Q: One proline, on a strand of the target, has four binder side chains gathered around it. The target is a Bet v I/major latex protein domain-containing protein from asterids, and the binder is a 66-residue minibinder.

Target: MAQLCRLEHQIEIKSSPAWFFDIYKNKTYLMPKISPDNIQSIQVLEGDGRSVGSVRMWTYILGSPVMAKDKIDAVDEENRSITFDLIGGEVTNYYKSFKATLQATSKDGTNLAKWTLEYEKANEHVPTPHSHIDFLATLGREIDSYLLKA

Starting binder: SERAAEEFIRELIKIGYKFMQEQKAKGKDSKKLNQAFRDFLNALFEAPGDPAKQIEILQAFMAKIA

Backbone model:
């Protein structure tokens, strides 16, 4: 049975949840500078690059350079949450659907960044996307470090 | 086709990336190399549908950081 799967991961961050969220919402153009070993380029294809419906082309490193097209699916500024829908590129050969949601929160004096992946594998041989989680966690730690130096 | 054009650009990116990593391995300034690579990518994406120009852009990048 094709099934919608869910994978979550969170990291502790030291920076402001609002500032952390703002990188993903409004300042993705900084990511190639912040995390040069992982994010190579983000090109806005449609829209302003930060509103719901904006389409972007990402060039990033997942073992080697790969390209993915995403669309901003939802933004919840109050809850510091943003959802990206991967709609093109090599990832769509392996996943019928693939969404990633970032939420940055503060709980009991601890700041957290949580990624939720929601996906449907194209077939049973497609691995669980632990590599995407590892990529997002690495990027998140580098963003946190960048923000602490500001 | 659009898919073929994307695959061509991706192959050029892989060539440029490998060459940049070789320059980093020689001890060249990683910050300058990363910036040059970003400039290379921006130039590639500003020349869609023009393989000859895209090849020239790769060659200029490689020459710049060699």
């Amino acid at each position: 049975m094709a099934q919608l799967c869910r994978l979550e991961h969170q990291i502790e961050i030291k920076s402001s949840p609002a500032w952390f969220f703002d990188i993903y919402k409004n300042k993705t153009y900084l990511m190639p500078k912040i995390s040069p070993d992982n994010i190579q380029s983000i090109q806005v294809l449609e829209g302003d690059g930060r509103s719901v419906g904006s389409v972007r082309m990402w060039t990033y490193i997942l073992g080697s350079p790969v390209m993915a097209k995403d669309k901003i699916d939802a933004v919840d500024e109050e809850n510091r949450s943003i959802t990206f829908d991967l709609i093109g590129g090599e990832v769509t050969n392996y996943y019928k659907s693939f969404k990633a949601t970032l939420q940055a929160t503060s709980k009991d004096g601890t700041n957290l960044a949580k990624w939720t992946l929601e996906y449907e594998k194209a077939n049973e041989h497609v691995p669980t996307p632990h590599s995407h989680i590892d990529f997002l966690a690495t990027l998140g730690r580098e963003i946190d470090s960048y923000l602490l130096k500001a | 086709s659009e898919r073929a054009a994307e695959e061509f650009i991706r192959e050029l990116i892989k060539i440029g990336y490998k060459f940049m990593q070789e320059q980093k391995a020689k001890g060249k300034d990683s910050k300058k190399l990363n910036q040059a690579f970003r400039d290379f990518l921006n130039a590639l994406f500003e020349a869609p549908g023009d393989p000859a120009k895209q090849i020239e852009i790769l060659q200029a990048f490689m020459a710049k950081i060699a």

How do they meet?

A: That proline is target P65, contacted by R10, I13, K14 and Y17 on the binder's first helix. The second helix lies against target P32, P36 and the strand residues Q40, S41, Q43 and M67. All structures and outcomes here are computed, not measured.

Q: With that binder as the baseline, what does R to L at position 10 do?

A: It ranks far better and becomes the baseline. Arginine forms a salt bridge with target E90 and a hydrogen bond to the P65 backbone. Leucine instead rests against target P65, V66 and M67, a nonpolar patch that probably suits it better. Binder E2 and E6 also gain salt bridges to target K69.

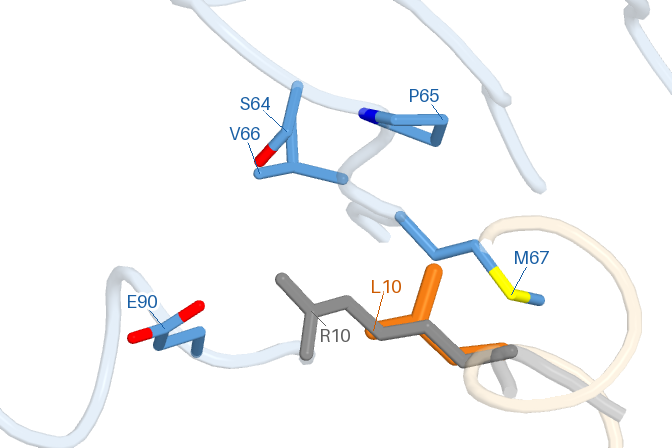
R to L at position 10, with the old side chain gray, the new one orange, and target S64, P65, V66, M67 and E90 blue. Only one of the repeated predictions is pictured each time, with dashes for its possible hydrogen bonds; a bond that most other predictions lack is treated as absent in the text.

Q: What about F to L at position 37 with F to S at position 45?

A: That variant underperforms badly in silico. In the baseline's second helix, F37 touches target Q40, and F45 touches target Q43 and M67. Without the two rings, no reliable binding arrangement emerges, and the mutations' separate effects are unknown.

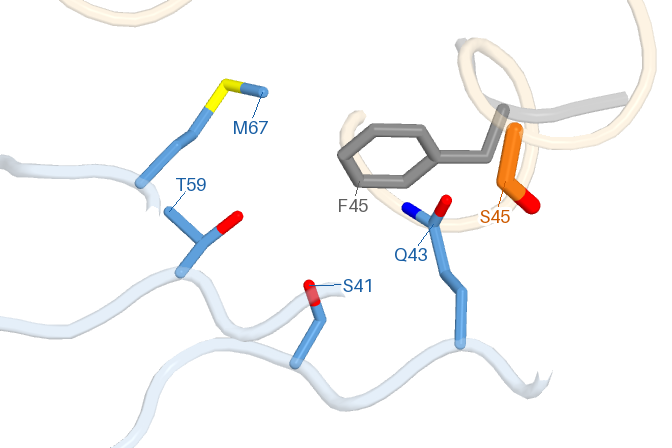
F to S at position 45, beside target S41, Q43, T59 and M67.

Q: And L to F at position 10?

A: It ranks far worse. Phenylalanine reaches the same target residues as leucine, P65, V66 and M67, but binder I13 loses target P65 while binder F45 gains target M57. The larger ring may disturb the neighboring fit.

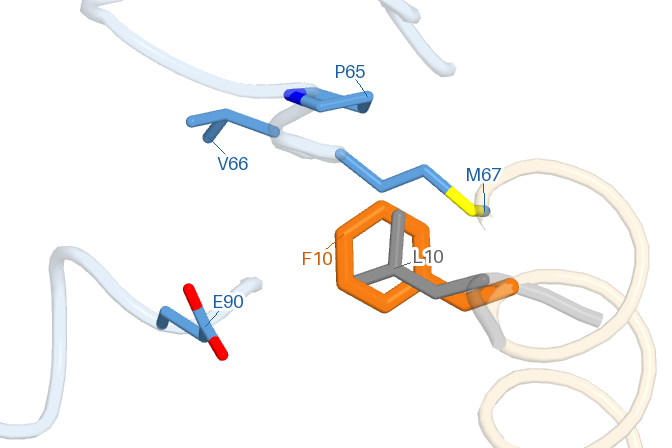
L to F at position 10, beside target P65, V66, M67 and E90.

Q: How does L to V at position 10 fare with F to I at position 37?

A: The pair is computed to be highly unfavorable. The baseline's leucine covers target P65 through M67 and its phenylalanine meets target Q40, but this variant cannot be placed with confidence. Both new residues branch near the backbone, which helices tend to dislike, though either could be responsible.

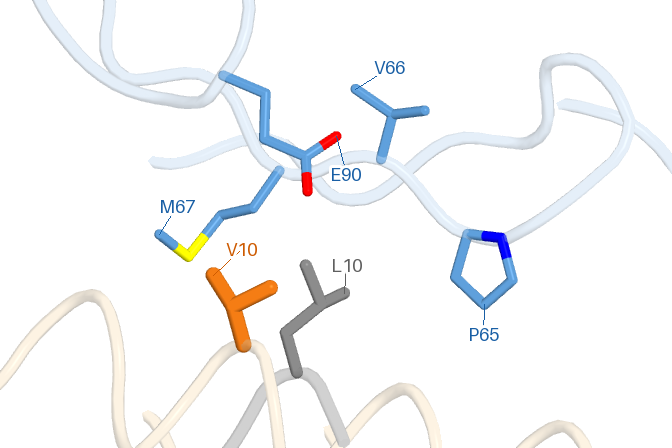
L to V at position 10, beside target P65, V66, M67 and E90.

Q: What happens with R to S at position 38 and L to H at position 41?

A: The variant ranks far worse. Binder R38 normally lies against target P32 and hydrogen-bonds to its backbone, while binder L41 contacts target Q40 and S41. The variant's placement is uncertain, so lost reach at 38 and added polarity at 41 are only possible causes.

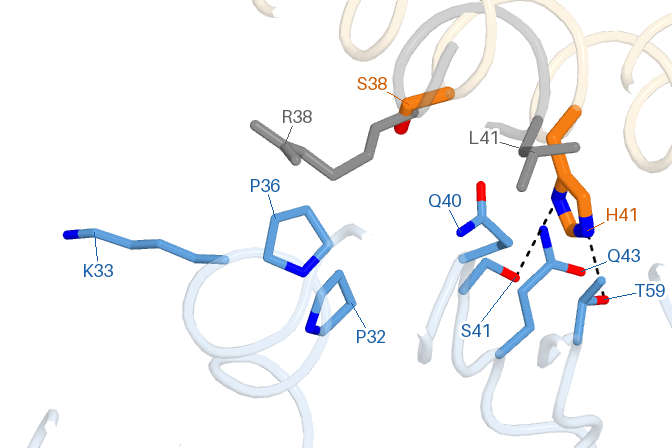
R to S at position 38 and L to H at position 41, near target P32, Q40 and S41.

Q: And F to Q at position 37?

A: The ranking is essentially unchanged, so the baseline keeps F37. The ring's packing against target Q40 gives way to a hydrogen bond with the same residue, apparently an even trade.

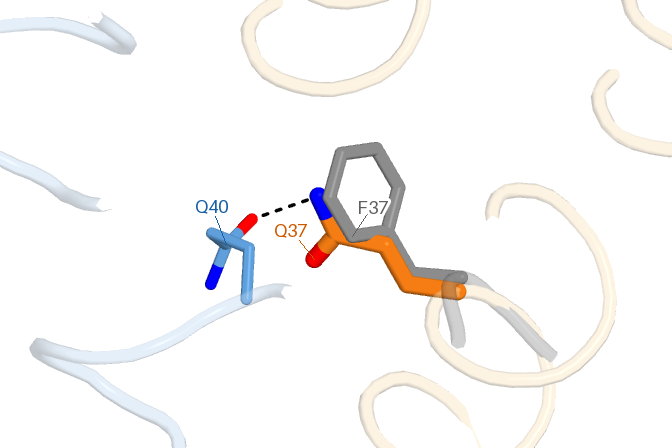
F to Q at position 37, beside target Q40.

Q: What does R to W at position 38 do?

A: It underperforms by a wide margin in silico. Arginine's contacts with target P32 are replaced by no dependable bound structure. A broad, rigid ring may fit poorly where a flexible chain reaches the target's backbone.

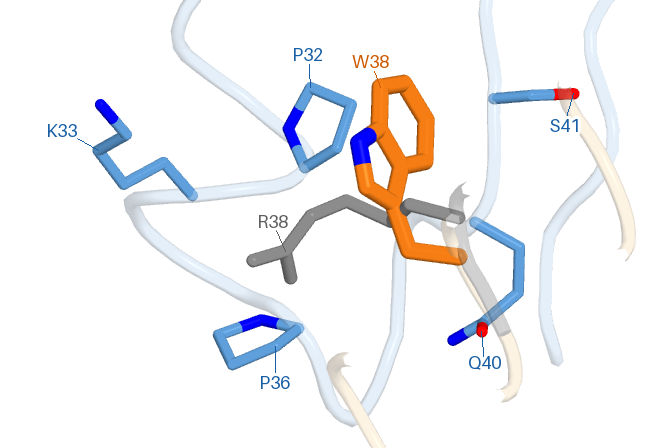
R to W at position 38, near target P32, P36 and Q40.

Q: And R to L at position 38?

A: The modelled interaction gets much weaker. Leucine still touches target P32 and adds S41, and binder F45 gains target M57, but the hydrogen bond to the P32 backbone is gone. This suggests that leucine's packing cannot make up for that bond.

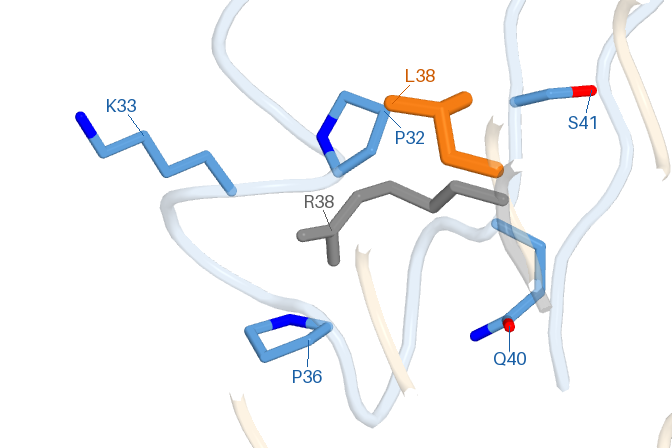
R to L at position 38, near target P32, Q40 and S41.

Q: What about E to Y at position 2 with F to N at position 45?

A: That ranks far worse. Tyrosine gives up the salt bridge to target K69 and finds no lasting partner, while asparagine keeps target Q43 but loses M67. Binder N34 and R38 also lose target P36 and P32, respectively, hinting that the pair unsettles the second helix.

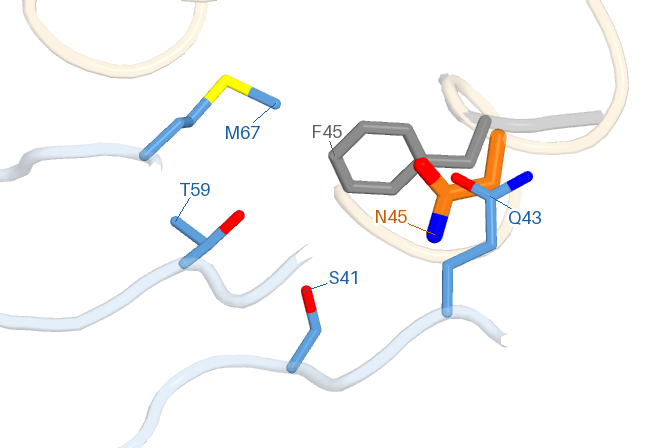
F to N at position 45, beside target S41, Q43, T59 and M67.

Q: How does L to P at position 10 fare?

A: It is computed to be very unfavorable. Of leucine's target partners, proline retains only M67. The binder also loses E2's salt bridge to target K69, K14's contact with target P65 and R38's hydrogen bond to target P32. Proline lacks a backbone NH and probably distorts the first helix.

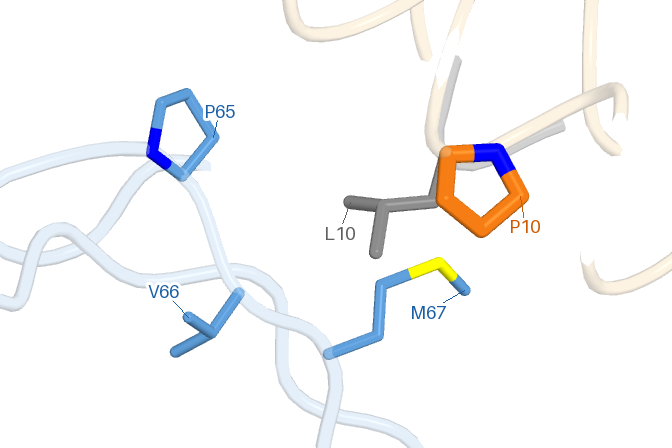
L to P at position 10, beside target P65, V66 and M67.

Q: And K to H at position 24?

A: It ranks far worse. This first-helix lysine only grazes target D37 in the baseline, yet with histidine the binder has no trustworthy placement. Losing positive charge might matter, but so faint a contact does not explain the drop.

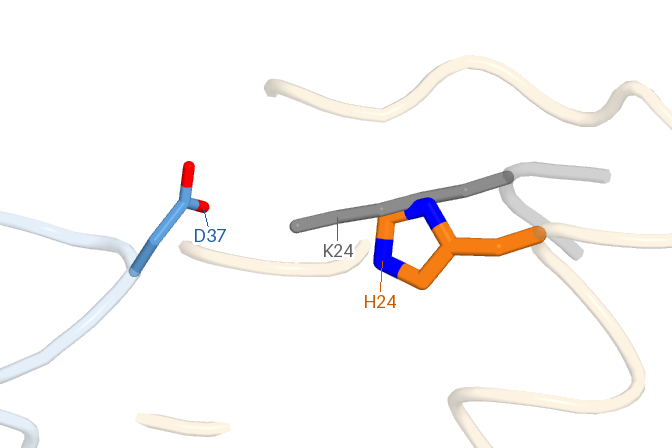
K to H at position 24, beside target D37.

Q: What comes of R to K at position 38 with L to I at position 41?

A: The pair outperforms the baseline in silico, and both mutations carry forward. Lysine still touches target P32 but trades the hydrogen bond there for bonds to Q40 and the P36 backbone, packing against both. Isoleucine keeps target Q40 and S41 and adds T59. Binder N34 swaps contact with target P36 for a hydrogen bond to D37, binder N42 bonds to target S41, and binder F45 reaches target M57. This wider network plausibly explains the gain, which belongs to the pair.

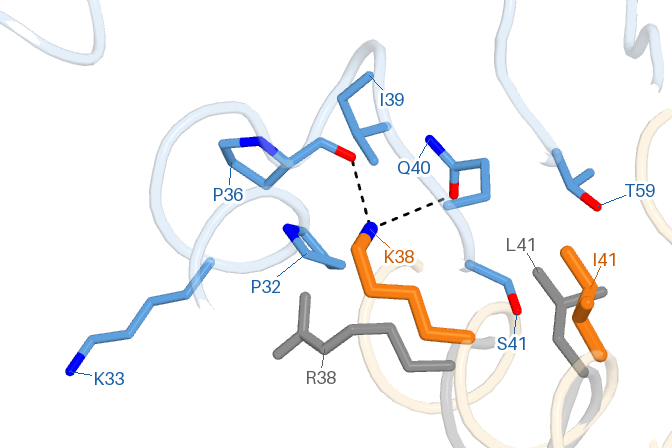
R to K at position 38 and L to I at position 41, near target P32, P36, Q40, S41 and T59.

Q: What about E to D at position 7 with K to Q at position 38?

A: The modelled interaction gets stronger, making this the baseline. Glutamine replaces lysine's hydrogen bonds to target P36 and Q40 with bonds to the backbone of P32 and I39, while staying against P32 and Q40. Its amide can both donate and accept, which may suit exposed backbone. Binder K24 also gains a salt bridge to target D37. Position 7 has no consistent target contact before or after, but an indirect contribution remains possible.

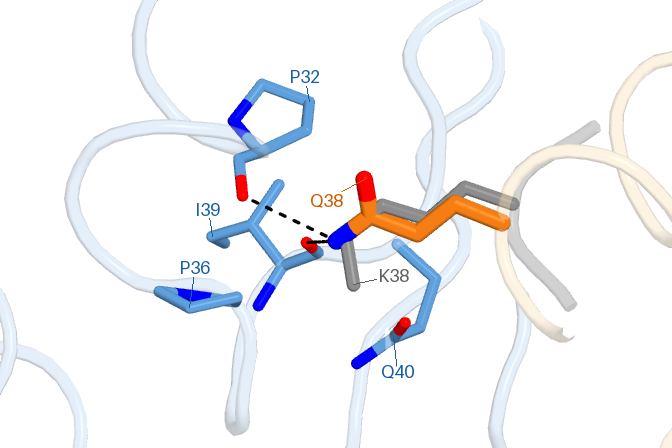
K to Q at position 38, beside target P32, P36, I39 and Q40.

Q: And Q to I at position 38 with N to L at position 42?

A: It ranks about level, so the baseline stays. Isoleucine contacts target P32, P36 and Q40 without glutamine's backbone bonds. Leucine gives up hydrogen bonds to target S41 and Q43 and merely brushes S41. Binder I13 and F45 lose target T59 and M57, respectively. The contacts do not explain why these losses are tolerated.

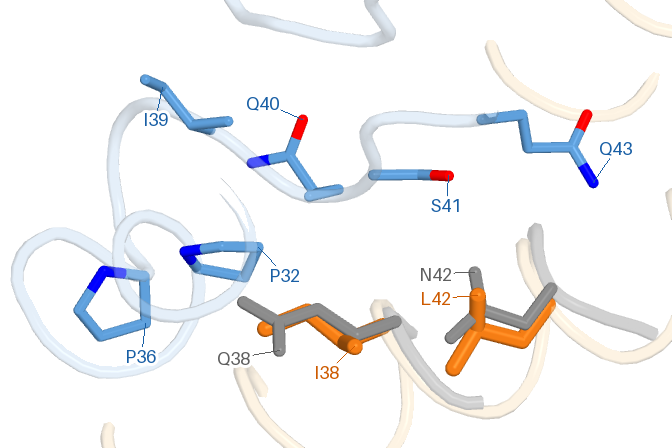
Q to I at position 38 and N to L at position 42, near target P32, I39, S41 and Q43.

Q: What does I to V at position 41 do?

A: It is computed to be roughly neutral, and the baseline keeps I41. Isoleucine contacts target Q40 and T59, whereas valine contacts target S41 and T59. The smaller branched side chain seems sufficient.

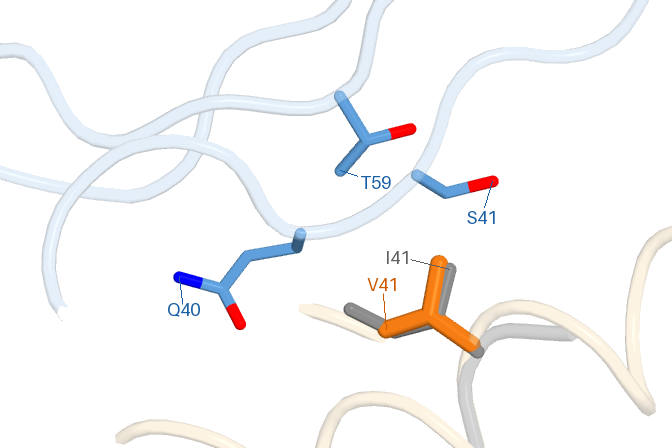
I to V at position 41, beside target Q40, S41 and T59.

Q: And I to V at position 41 together with F to S at position 45?

A: That ranks worse. Valine keeps target T59 but not Q40, and serine scarcely reaches target Q43, where phenylalanine spans Q43, M57 and M67. Binder E2 and E6 lose their salt bridges to target K69, and E6 leaves target M57. Since valine alone is neutral, losing the ring is the likely cause.

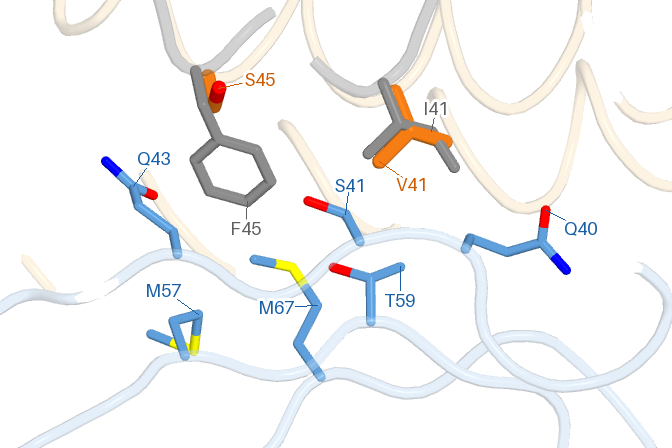
I to V at position 41 and F to S at position 45, near target Q43, M57, T59 and M67.

Q: Which design ranks best overall?

A: The one carrying D7, L10, Q38 and I41, which ranks far better than the start and has a confidently predicted interface.

Final binder: SERAAEDFILELIKIGYKFMQEQKAKGKDSKKLNQAFQDFINALFEAPGDPAKQIEILQAFMAKIA

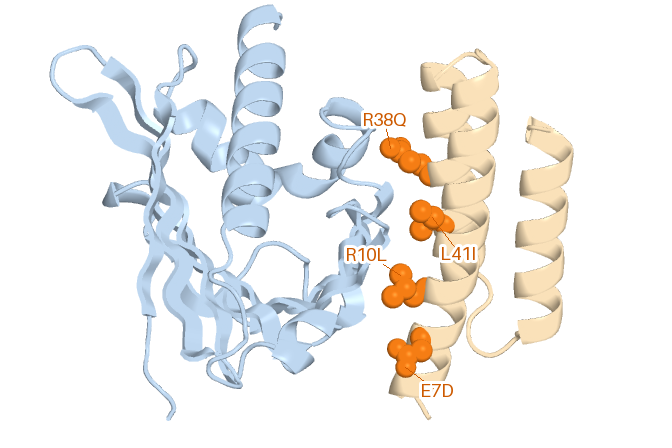
The whole final complex, with the target pale blue, the binder pale orange and side chains that differ from the start as orange spheres.

Q: What does this target want from a binder?

A: On the binder's first helix, the predictions favor leucine at 10 against target P65, V66 and M67, with I13, K14 and Y17 also surrounding that proline. Acidic residues at binder positions 2 and 6 pair with target K69, and lysine at 24 faces target D37.

On the second helix, they favor glutamine at 38 reaching the target's backbone, although isoleucine is tolerated alongside leucine at 42. Position 41 takes isoleucine or valine against target T59, position 37 takes phenylalanine or glutamine against target Q40, and phenylalanine at 45 covers target M57 and M67.

They argue against arginine, phenylalanine or proline at 10, histidine at 24, and tryptophan or leucine at 38. Small polar residues at 45 also look unfavorable, though they appear only in paired mutations.